# A helical minibinder against a nucleotidyltransferase domain protein

The target is a nucleotidyltransferase domain-containing protein. Its site is a mostly helical surface, where a strip of aromatic and aliphatic side chains is flanked by arginines and a few acidic residues.

Target sequence: MEELSSLNIDNKTKNDITNIVEELRQYPYVHAVILFGSYAKGRIKPISDIDICVITDKDITFEQKVAIVGLASDKLDISIFGELPLPIQFRVFREGKILFNRDWLTLHRIRIETVREYLDFLPIIERYINREFPKNHHDPIRQSKDH

Starting binder sequence: SREEKEEALEKIKEMAKEIENMSIEEILDGLDELFDMADELDPEDREIKEKIKELMAMYEEYLEKKEEEERQ

Predicted complex (target, then binder):
């Protein structure tokens, strides 16, 4: 688990993540385990939660889902990729650190599909935002550039 | 801007020309770059959007070809 060794995380937490990944890799319906959120971006706060995203088969059972999310703890949140909103799915691939993947080709096909869906989604979000918040009044990025 | 759009289209053309000679690692690096372009895309630039989608489909096809060749 080479991606984990490069992160600024205490040894107990590294061991907990390692144990979770070793359990998940034994589930044939788990394709990948990705660390994301503040730890993946290299920003660590003393009480930051760790976000783990698990990419699974499309149609896992309730029992299979419980087996995955039941591995969560006080410091470790676990999410199922297919249940996340599309913008979050995009960010998981954008910002995440891959801790395990079963098959690199399958993972990249999922990544490609996610980006394709994201690109198709953007015009819908932009039209909605423009109806509710006309552009001449709503440009937070330009307002924050001075800082 | 017009300059930024023209730069992106030219970059996409260059990436498409070289795909047949790319290693798996180079194709994956190219996918990372296409991902970056998708993240920075102006939703109104439909031409760039369609070109990114086309190139991603090509990269996916060549990844599958390269993986199959290595199995043999």
């Amino acid at each position: 688990m080479e991606e984990l060794s490069s992160l600024n995380i205490d040894n107990k937490t590294k061991n907990d993540i390692t144990n979770i990944v070793e359990e998940l890799r034994q589930y044939p319906y788990v394709h990948a385990v990705i660390l994301f959120g503040s730890y993946a971006k290299g920003r660590i706060k003393p009480i930051s939660d760790i976000d783990i995203c698990v990419i699974t088969d499309k149609d896992i059972t309730f029992e299979q889902k419980v087996a995955i999310v039941g591995l969560a703890s006080d410091k470790l949140d676990i999410s199922i990729f297919g249940e996340l909103p599309l913008p979050i799915q995009f960010r998981v691939f954008r910002e995440g650190k891959i801790l395990f993947n079963r098959d690199w080709l399958t993972l990249h096909r999922i990544r490609i599909e996610t980006v394709r869906e994201y690109l198709d989604f953007l015009p819908i979000i932009e039209r909605y935002i423009n109806r509710e918040f006309p552009k001449n009044h709503h440009d937070p990025i330009r307002q924050s550039k001075d800082h | 801007s017009r300059e930024e759009k023209e730069e992106a289209l030219e970059k996409i053309k260059e990436m498409a020309k070289e795909i047949e000679n790319m290693s798996i690692e180079e194709i994956l690096d190219g996918l990372d770059e296409l991902f970056d372009m998708a993240d920075e895309l102006d939703p109104e630039d439909r031409e760039i959007k369609e070109k990114i989608k086309e190139l991603m489909a090509m990269y996916e096809e060549y990844l599958e070809k390269k993986e199959e060749e290595e199995r043999q």

The 72-residue binder meets this site with helix 2, helix 3 and the loop between them. Every residue numbered 90 or above belongs to the target. Structures and outcomes alike come from comparing computed models, and nothing here is measured. Each round makes substitutions in the best design so far, the template, and is judged against it.

## The helix faces and the connecting loop

Swapping in L31V/E60G/E64V is predicted to weaken binding. In the template, L31 rests on target I112, while E60 pairs with target R109 and R116, and E64 with R109. Neither valine keeps a steady contact, and glycine only grazes I112. Lost packing and lost salt bridges probably both contribute, and the starting design remains the template.

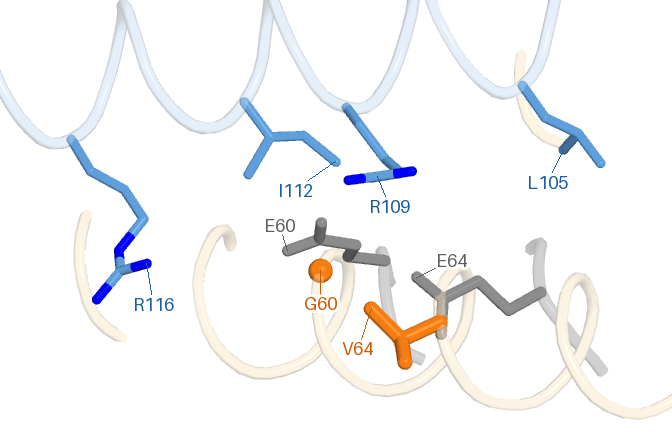
E60G/E64V beside target L105, R109, I112 and R116, with old side chains gray, new ones orange and target residues blue. Throughout, dashed lines are the polar contacts of just the one model drawn; the text counts only contacts that most of the models share.

The E44G variant is modelled to bind far less tightly than the template. Loop residue E44 has no steady partner here, and glycine merely brushes target E126, so the contacts do not explain the drop. Glycine may make the loop too flexible.

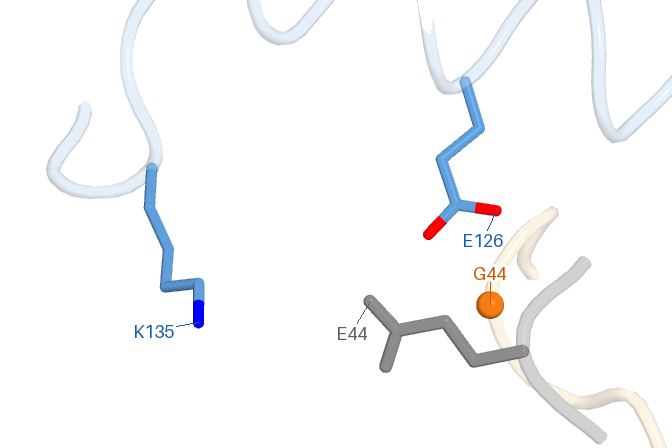
E44G with target E126 and K135.

In the prediction, L28A/P43Q appears to compromise binding severely. The binder shifts, and position 28 moves from target H108 to W104. Glutamine gives up the proline's packing on target L122 and E126, and binder D39, L63 and E64 also lose packing. Either substitution could have unseated the helices.

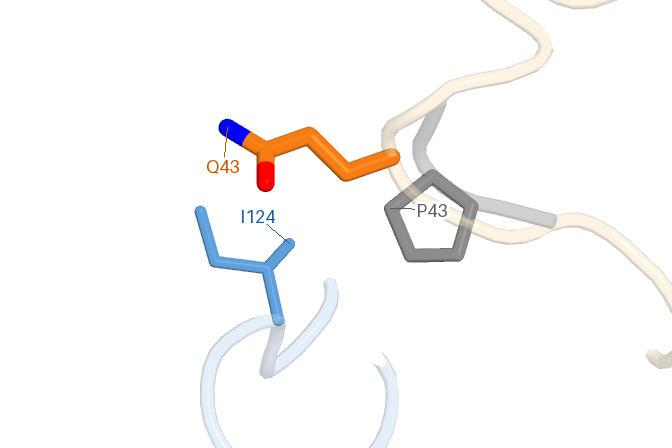
P43Q near target I124, with the old binder laid onto the new pose.

## The patch around target F90

Introducing F35Y/A38Y/D39E is expected to leave a much weaker binder. F35 normally nestles among target F90, F93, R94, R111 and V115, with A38 against L119 and D39 paired with R94. The variant cannot be placed reliably. All the new side chains are larger, so crowding is a plausible cause.

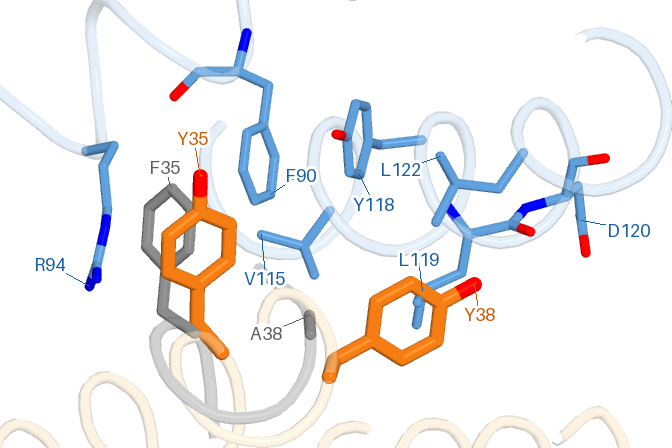
F35Y/A38Y laid onto the template's pose, with target F90, R94, V115, Y118 and L119.

With F35D alone, the computed complex is far less tight. Again no dependable pose emerges. Aspartate might seem to suit target R94 and R111, but a short, charged side chain probably cannot replace the ring's broad contact with F90, F93 and V115.

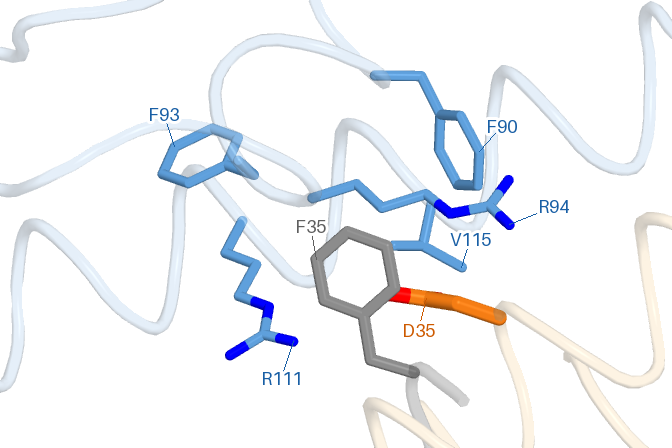
F35D among target F90, F93, R94, R111 and V115.

## The arginine flanks and their neighbours

A57S appears to boost predicted binding. The alanine on helix 3 makes no steady contact, whereas serine hydrogen-bonds to target R116. A hydroxyl adds little bulk and can accept a bond from the guanidinium group, which likely accounts for the gain. A57S is carried forward in the template.

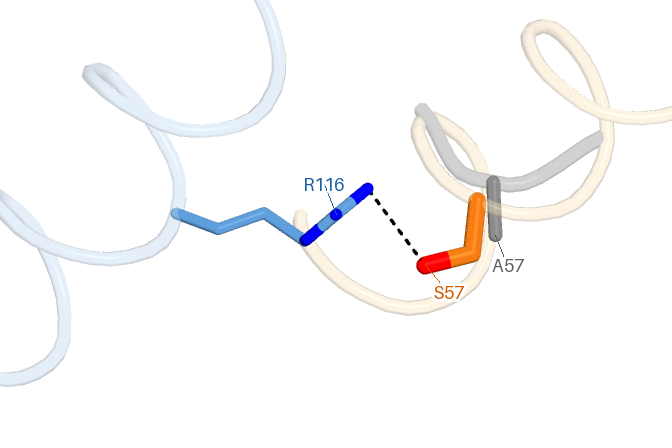
A57S beside target R116.

Swapping in E64D is predicted to weaken the binder greatly. E64 lies against target L105 and R109 and forms a salt bridge with the latter, while the aspartate variant has no trustworthy pose. Shorter reach cannot be the whole story, since the earlier variant containing E64V lost that bridge and still docked. Aspartate's poor fit to helices may contribute.

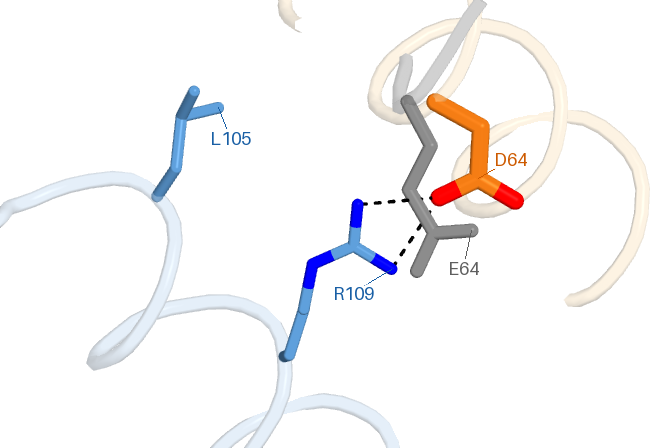
E64D with target L105 and R109.

The A38V complex is computed to be much less tight than the template's. Alanine touches target L119, and valine keeps that contact while adding F90 and Y118. The contacts therefore do not explain the loss, a reminder that touching more of the target need not improve a design.

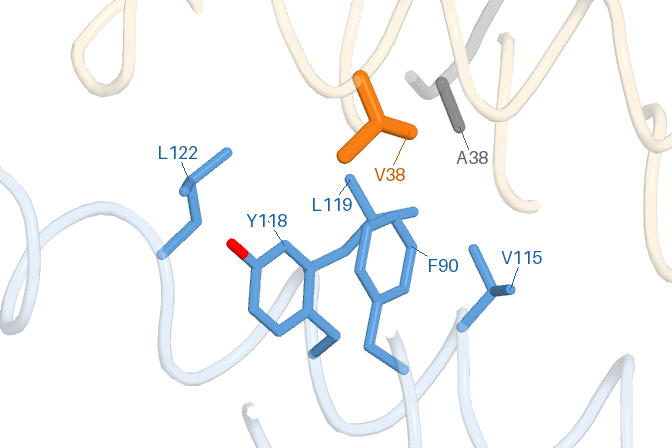
A38V among target F90, V115, Y118, L119 and L122.

In the model, E44R/E60N appears to impair binding badly. Arginine removes the like-charge approach that E44 now makes to target E126, but only skims H147. Asparagine stays on target I112 while losing the glutamate's packing on R109 and salt bridge to R116. That lost charge pair is a reasonable suspect, though the loop change may matter as much.

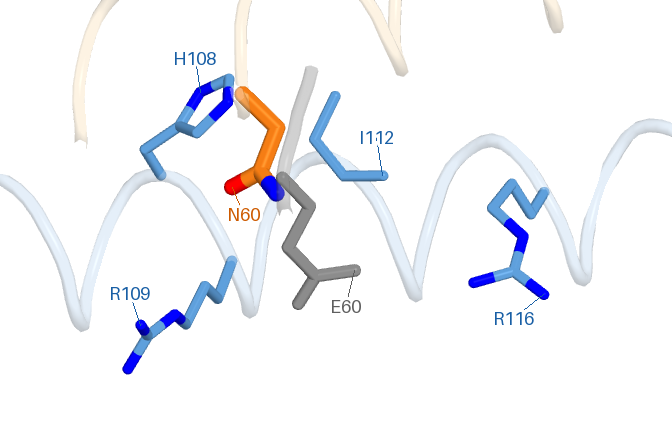
E60N with target H108, R109, I112 and R116.

Introducing D39Q/R71F is expected to give a far weaker binder. D39 sits against target F90 and pairs with R94, whereas R71 has no steady partner. The variant's placement is uncertain. Neutral glutamine cannot form that salt bridge, but its effect is not separable from the phenylalanine's.

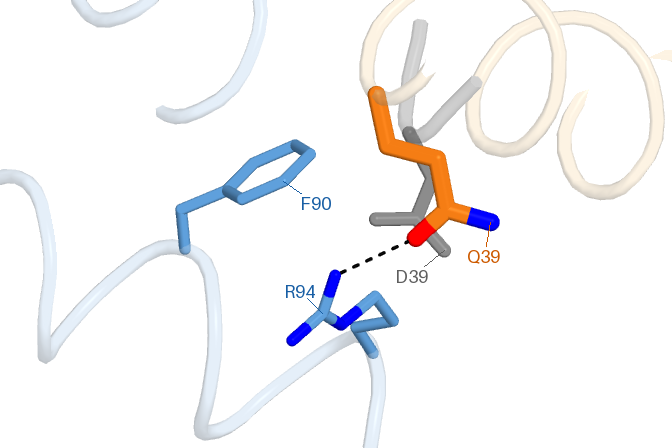
D39Q beside target F90 and R94.

## Along the strip from target W104 to the loop contacts

The I24G/R71E variant is predicted to bind far less tightly. Glycine gives up the isoleucine's packing on target W104, and binder E67 loses that ring too. Position 71 has no steady contact before or after, so uncovering the tryptophan seems the likelier cause.

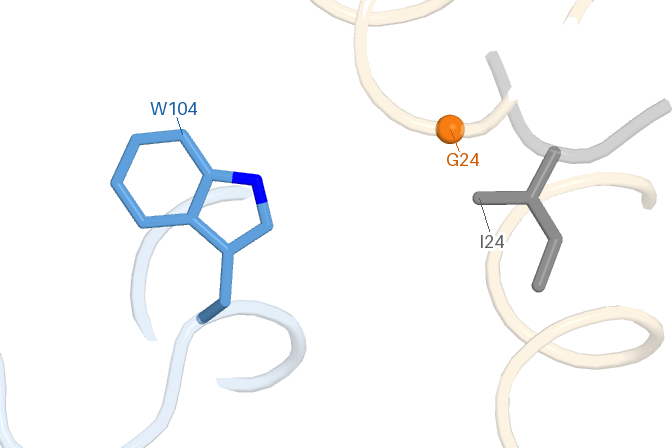
I24G beside target W104.

L28P/L31A/E44F appears to compromise modelled binding heavily. The leucines cover target H108 and I112, and E44 lies near E126, but the variant finds no convincing pose. Proline probably disrupts helix 2 while alanine strips away hydrophobic surface. The phenylalanine's own effect cannot be read.

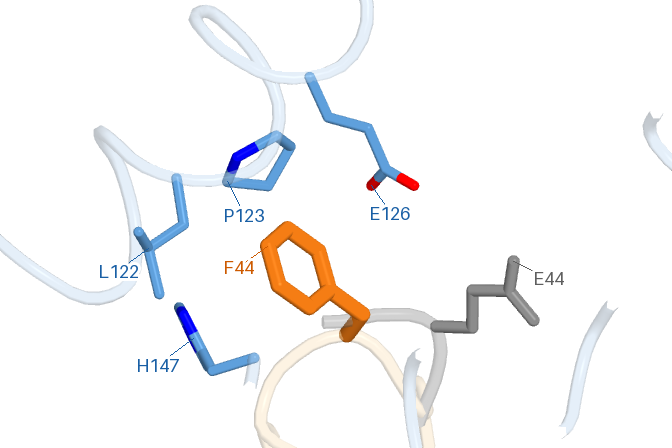
E44F with target L122, P123, E126 and H147.

Swapping in K53Q leaves a much weaker binder in the prediction. Lysine lays its aliphatic stem on target L119 and pairs its charge with D120. With glutamine, the model no longer settles on an arrangement, which suggests that this salt bridge helps position helix 3.

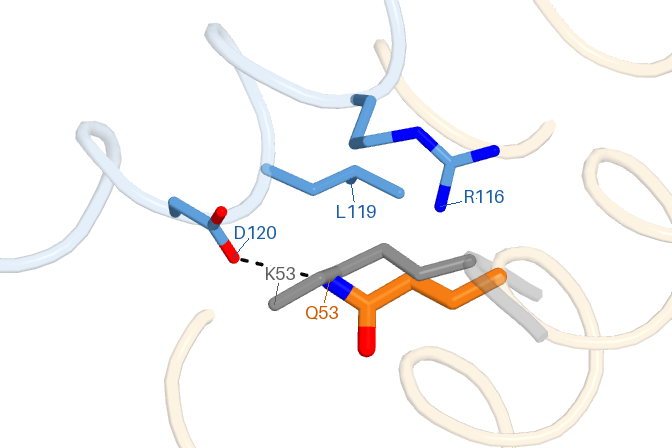
K53Q with target R116, L119 and D120.

## The rim of the site

The D36E/K49R/Y59F variant is computed to bind more tightly than the template. Position 36 trades its salt bridge with target R94 for packing on it. R49 keeps target L119 and also reaches P123, F59 lightly touches I112, and binder K53 gains contact with R116. Broader packing may explain the gain, though no substitution can be singled out. All three join A57S in the template.

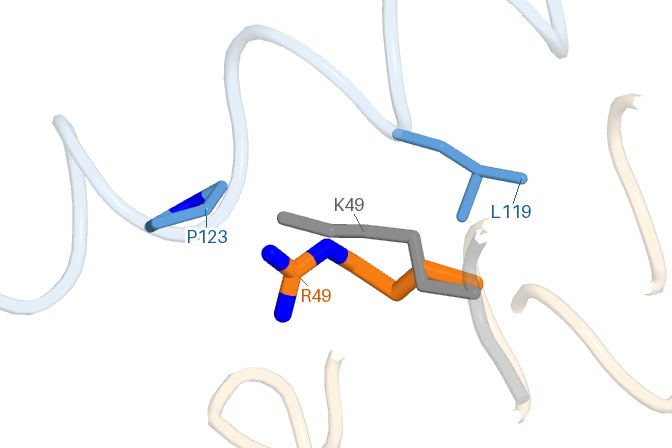
K49R beside target L119 and P123.

In the model, D32Q/E44N/S57V appears to damage binding severely, leaving no reliable pose. Glutamine lacks the charge that D32 offers target R111, and valine lacks the hydroxyl that S57 offers R116. E44 only brushes target N130 in this template, but the E44G round warns against assuming its replacement is harmless.

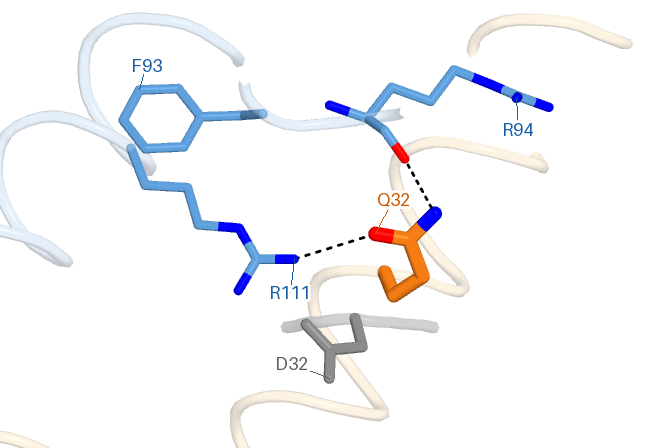
D32Q with target F93, R94 and R111.

## The hydrophobic centre and target W104

Introducing L28Y/F35E/L63S is predicted to weaken binding. Glutamate still lies against target F90, F93 and R94 and forms a salt bridge with R111, but misses V115. Y28 spans target H108 and W104, while positions 24, 63 and 67 all lose W104. An acid can thus occupy position 35 in the model, but the new contacts apparently do not repay the lost packing.

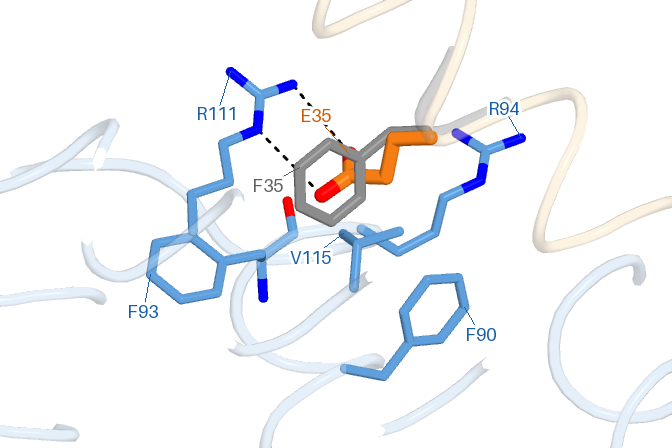
F35E among target F90, F93, R94, R111 and V115.

The M56W/F59A/L63V complex is modelled as far less tight, and its geometry is uncertain. In the template, flexible M56 fits against target I112 and V115, F59 grazes I112, and L63 meets W104. Tryptophan may be too bulky for that spot, while the smaller residues may leave gaps.

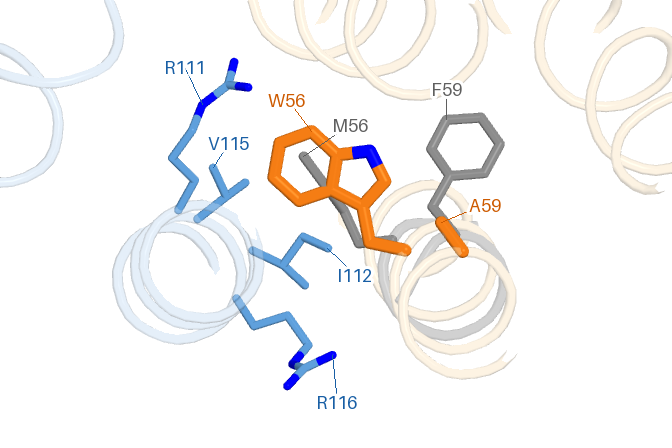
M56W/F59A laid onto the template's pose, with target R111, I112, V115 and R116.

I27F/A38V appears to boost predicted binding. Where alanine meets target F90 and L119, valine adds V115 and Y118. F27 lightly touches target W104 and I112, whereas I27 had no steady contact. Binder L31 gains R111, and M56 trades I112 for R116 and L119. Since A38V alone fared badly earlier, its value seems to depend on F27, the intervening substitutions, or both. The pair enters the template.

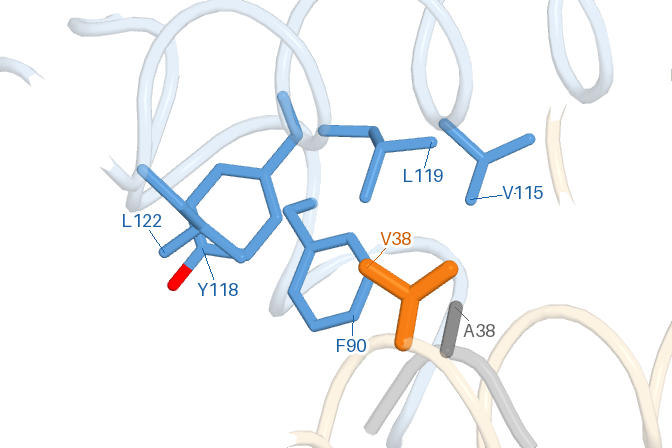
A38V with target F90, V115, Y118, L119 and L122.

Swapping in I24V is expected to leave an about equally good binder. Valine rests on target W104 just as isoleucine does, so a smaller branched side chain seems sufficient. The template keeps I24.

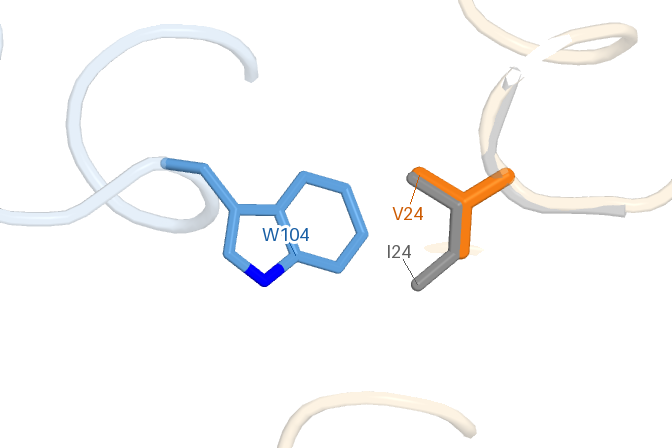
I24V beside target W104.

## The interface as a whole

The best design carries I27F/D36E/A38V/K49R/A57S/Y59F. It is predicted to bind far better than the start, with a confidently modelled interface, although the S57 hydrogen bond is no longer among its steady contacts.

Final binder sequence: SREEKEEALEKIKEMAKEIENMSIEEFLDGLDELFEMVDELDPEDREIREKIKELMSMFEEYLEKKEEEERQ

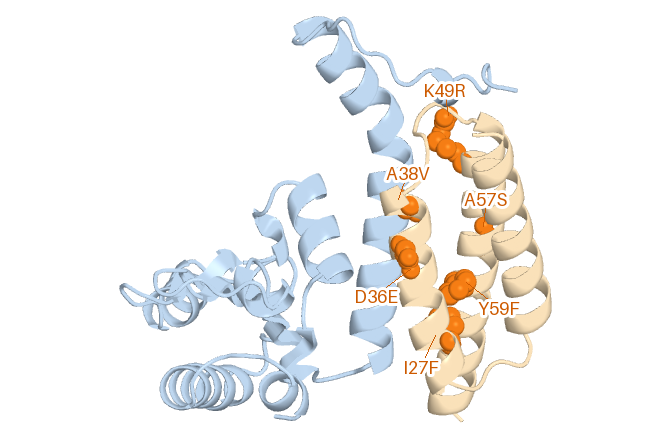
The whole final complex, with the target pale blue, the binder pale orange and side chains that differ from the start as orange spheres.

The predictions favor continuous hydrophobic cover of the target's strip. Its centre is binder F35, whose ring sits against target F90, F93 and V115. Aliphatic residues extend the cover: isoleucine or valine at 24 on target W104, L28 on H108, L31 on I112, L63 on W104 and I112, I52 on L119, and flexible M56 on V115 and L119. Position 38 suits a small side chain, with valine favored only in the later template alongside F27. E36, R49 and F59 are favored as a group.

Around that core, the models prefer complementary charges: binder D32 for target R111, D39 for R91 and R94, E60 for R116, and K53 for D120. They also favor serine at 57 and keeping P43, E44 and E64, even though contacts do not fully account for those glutamates. They argue against neutralizing the salt bridges, putting an acid at 35, crowding the centre with larger aromatics, or placing glycine or proline in the contact helices. Several of these warnings rest on combined substitutions, so the clearest are those tried alone: F35D, E44G, K53Q and E64D.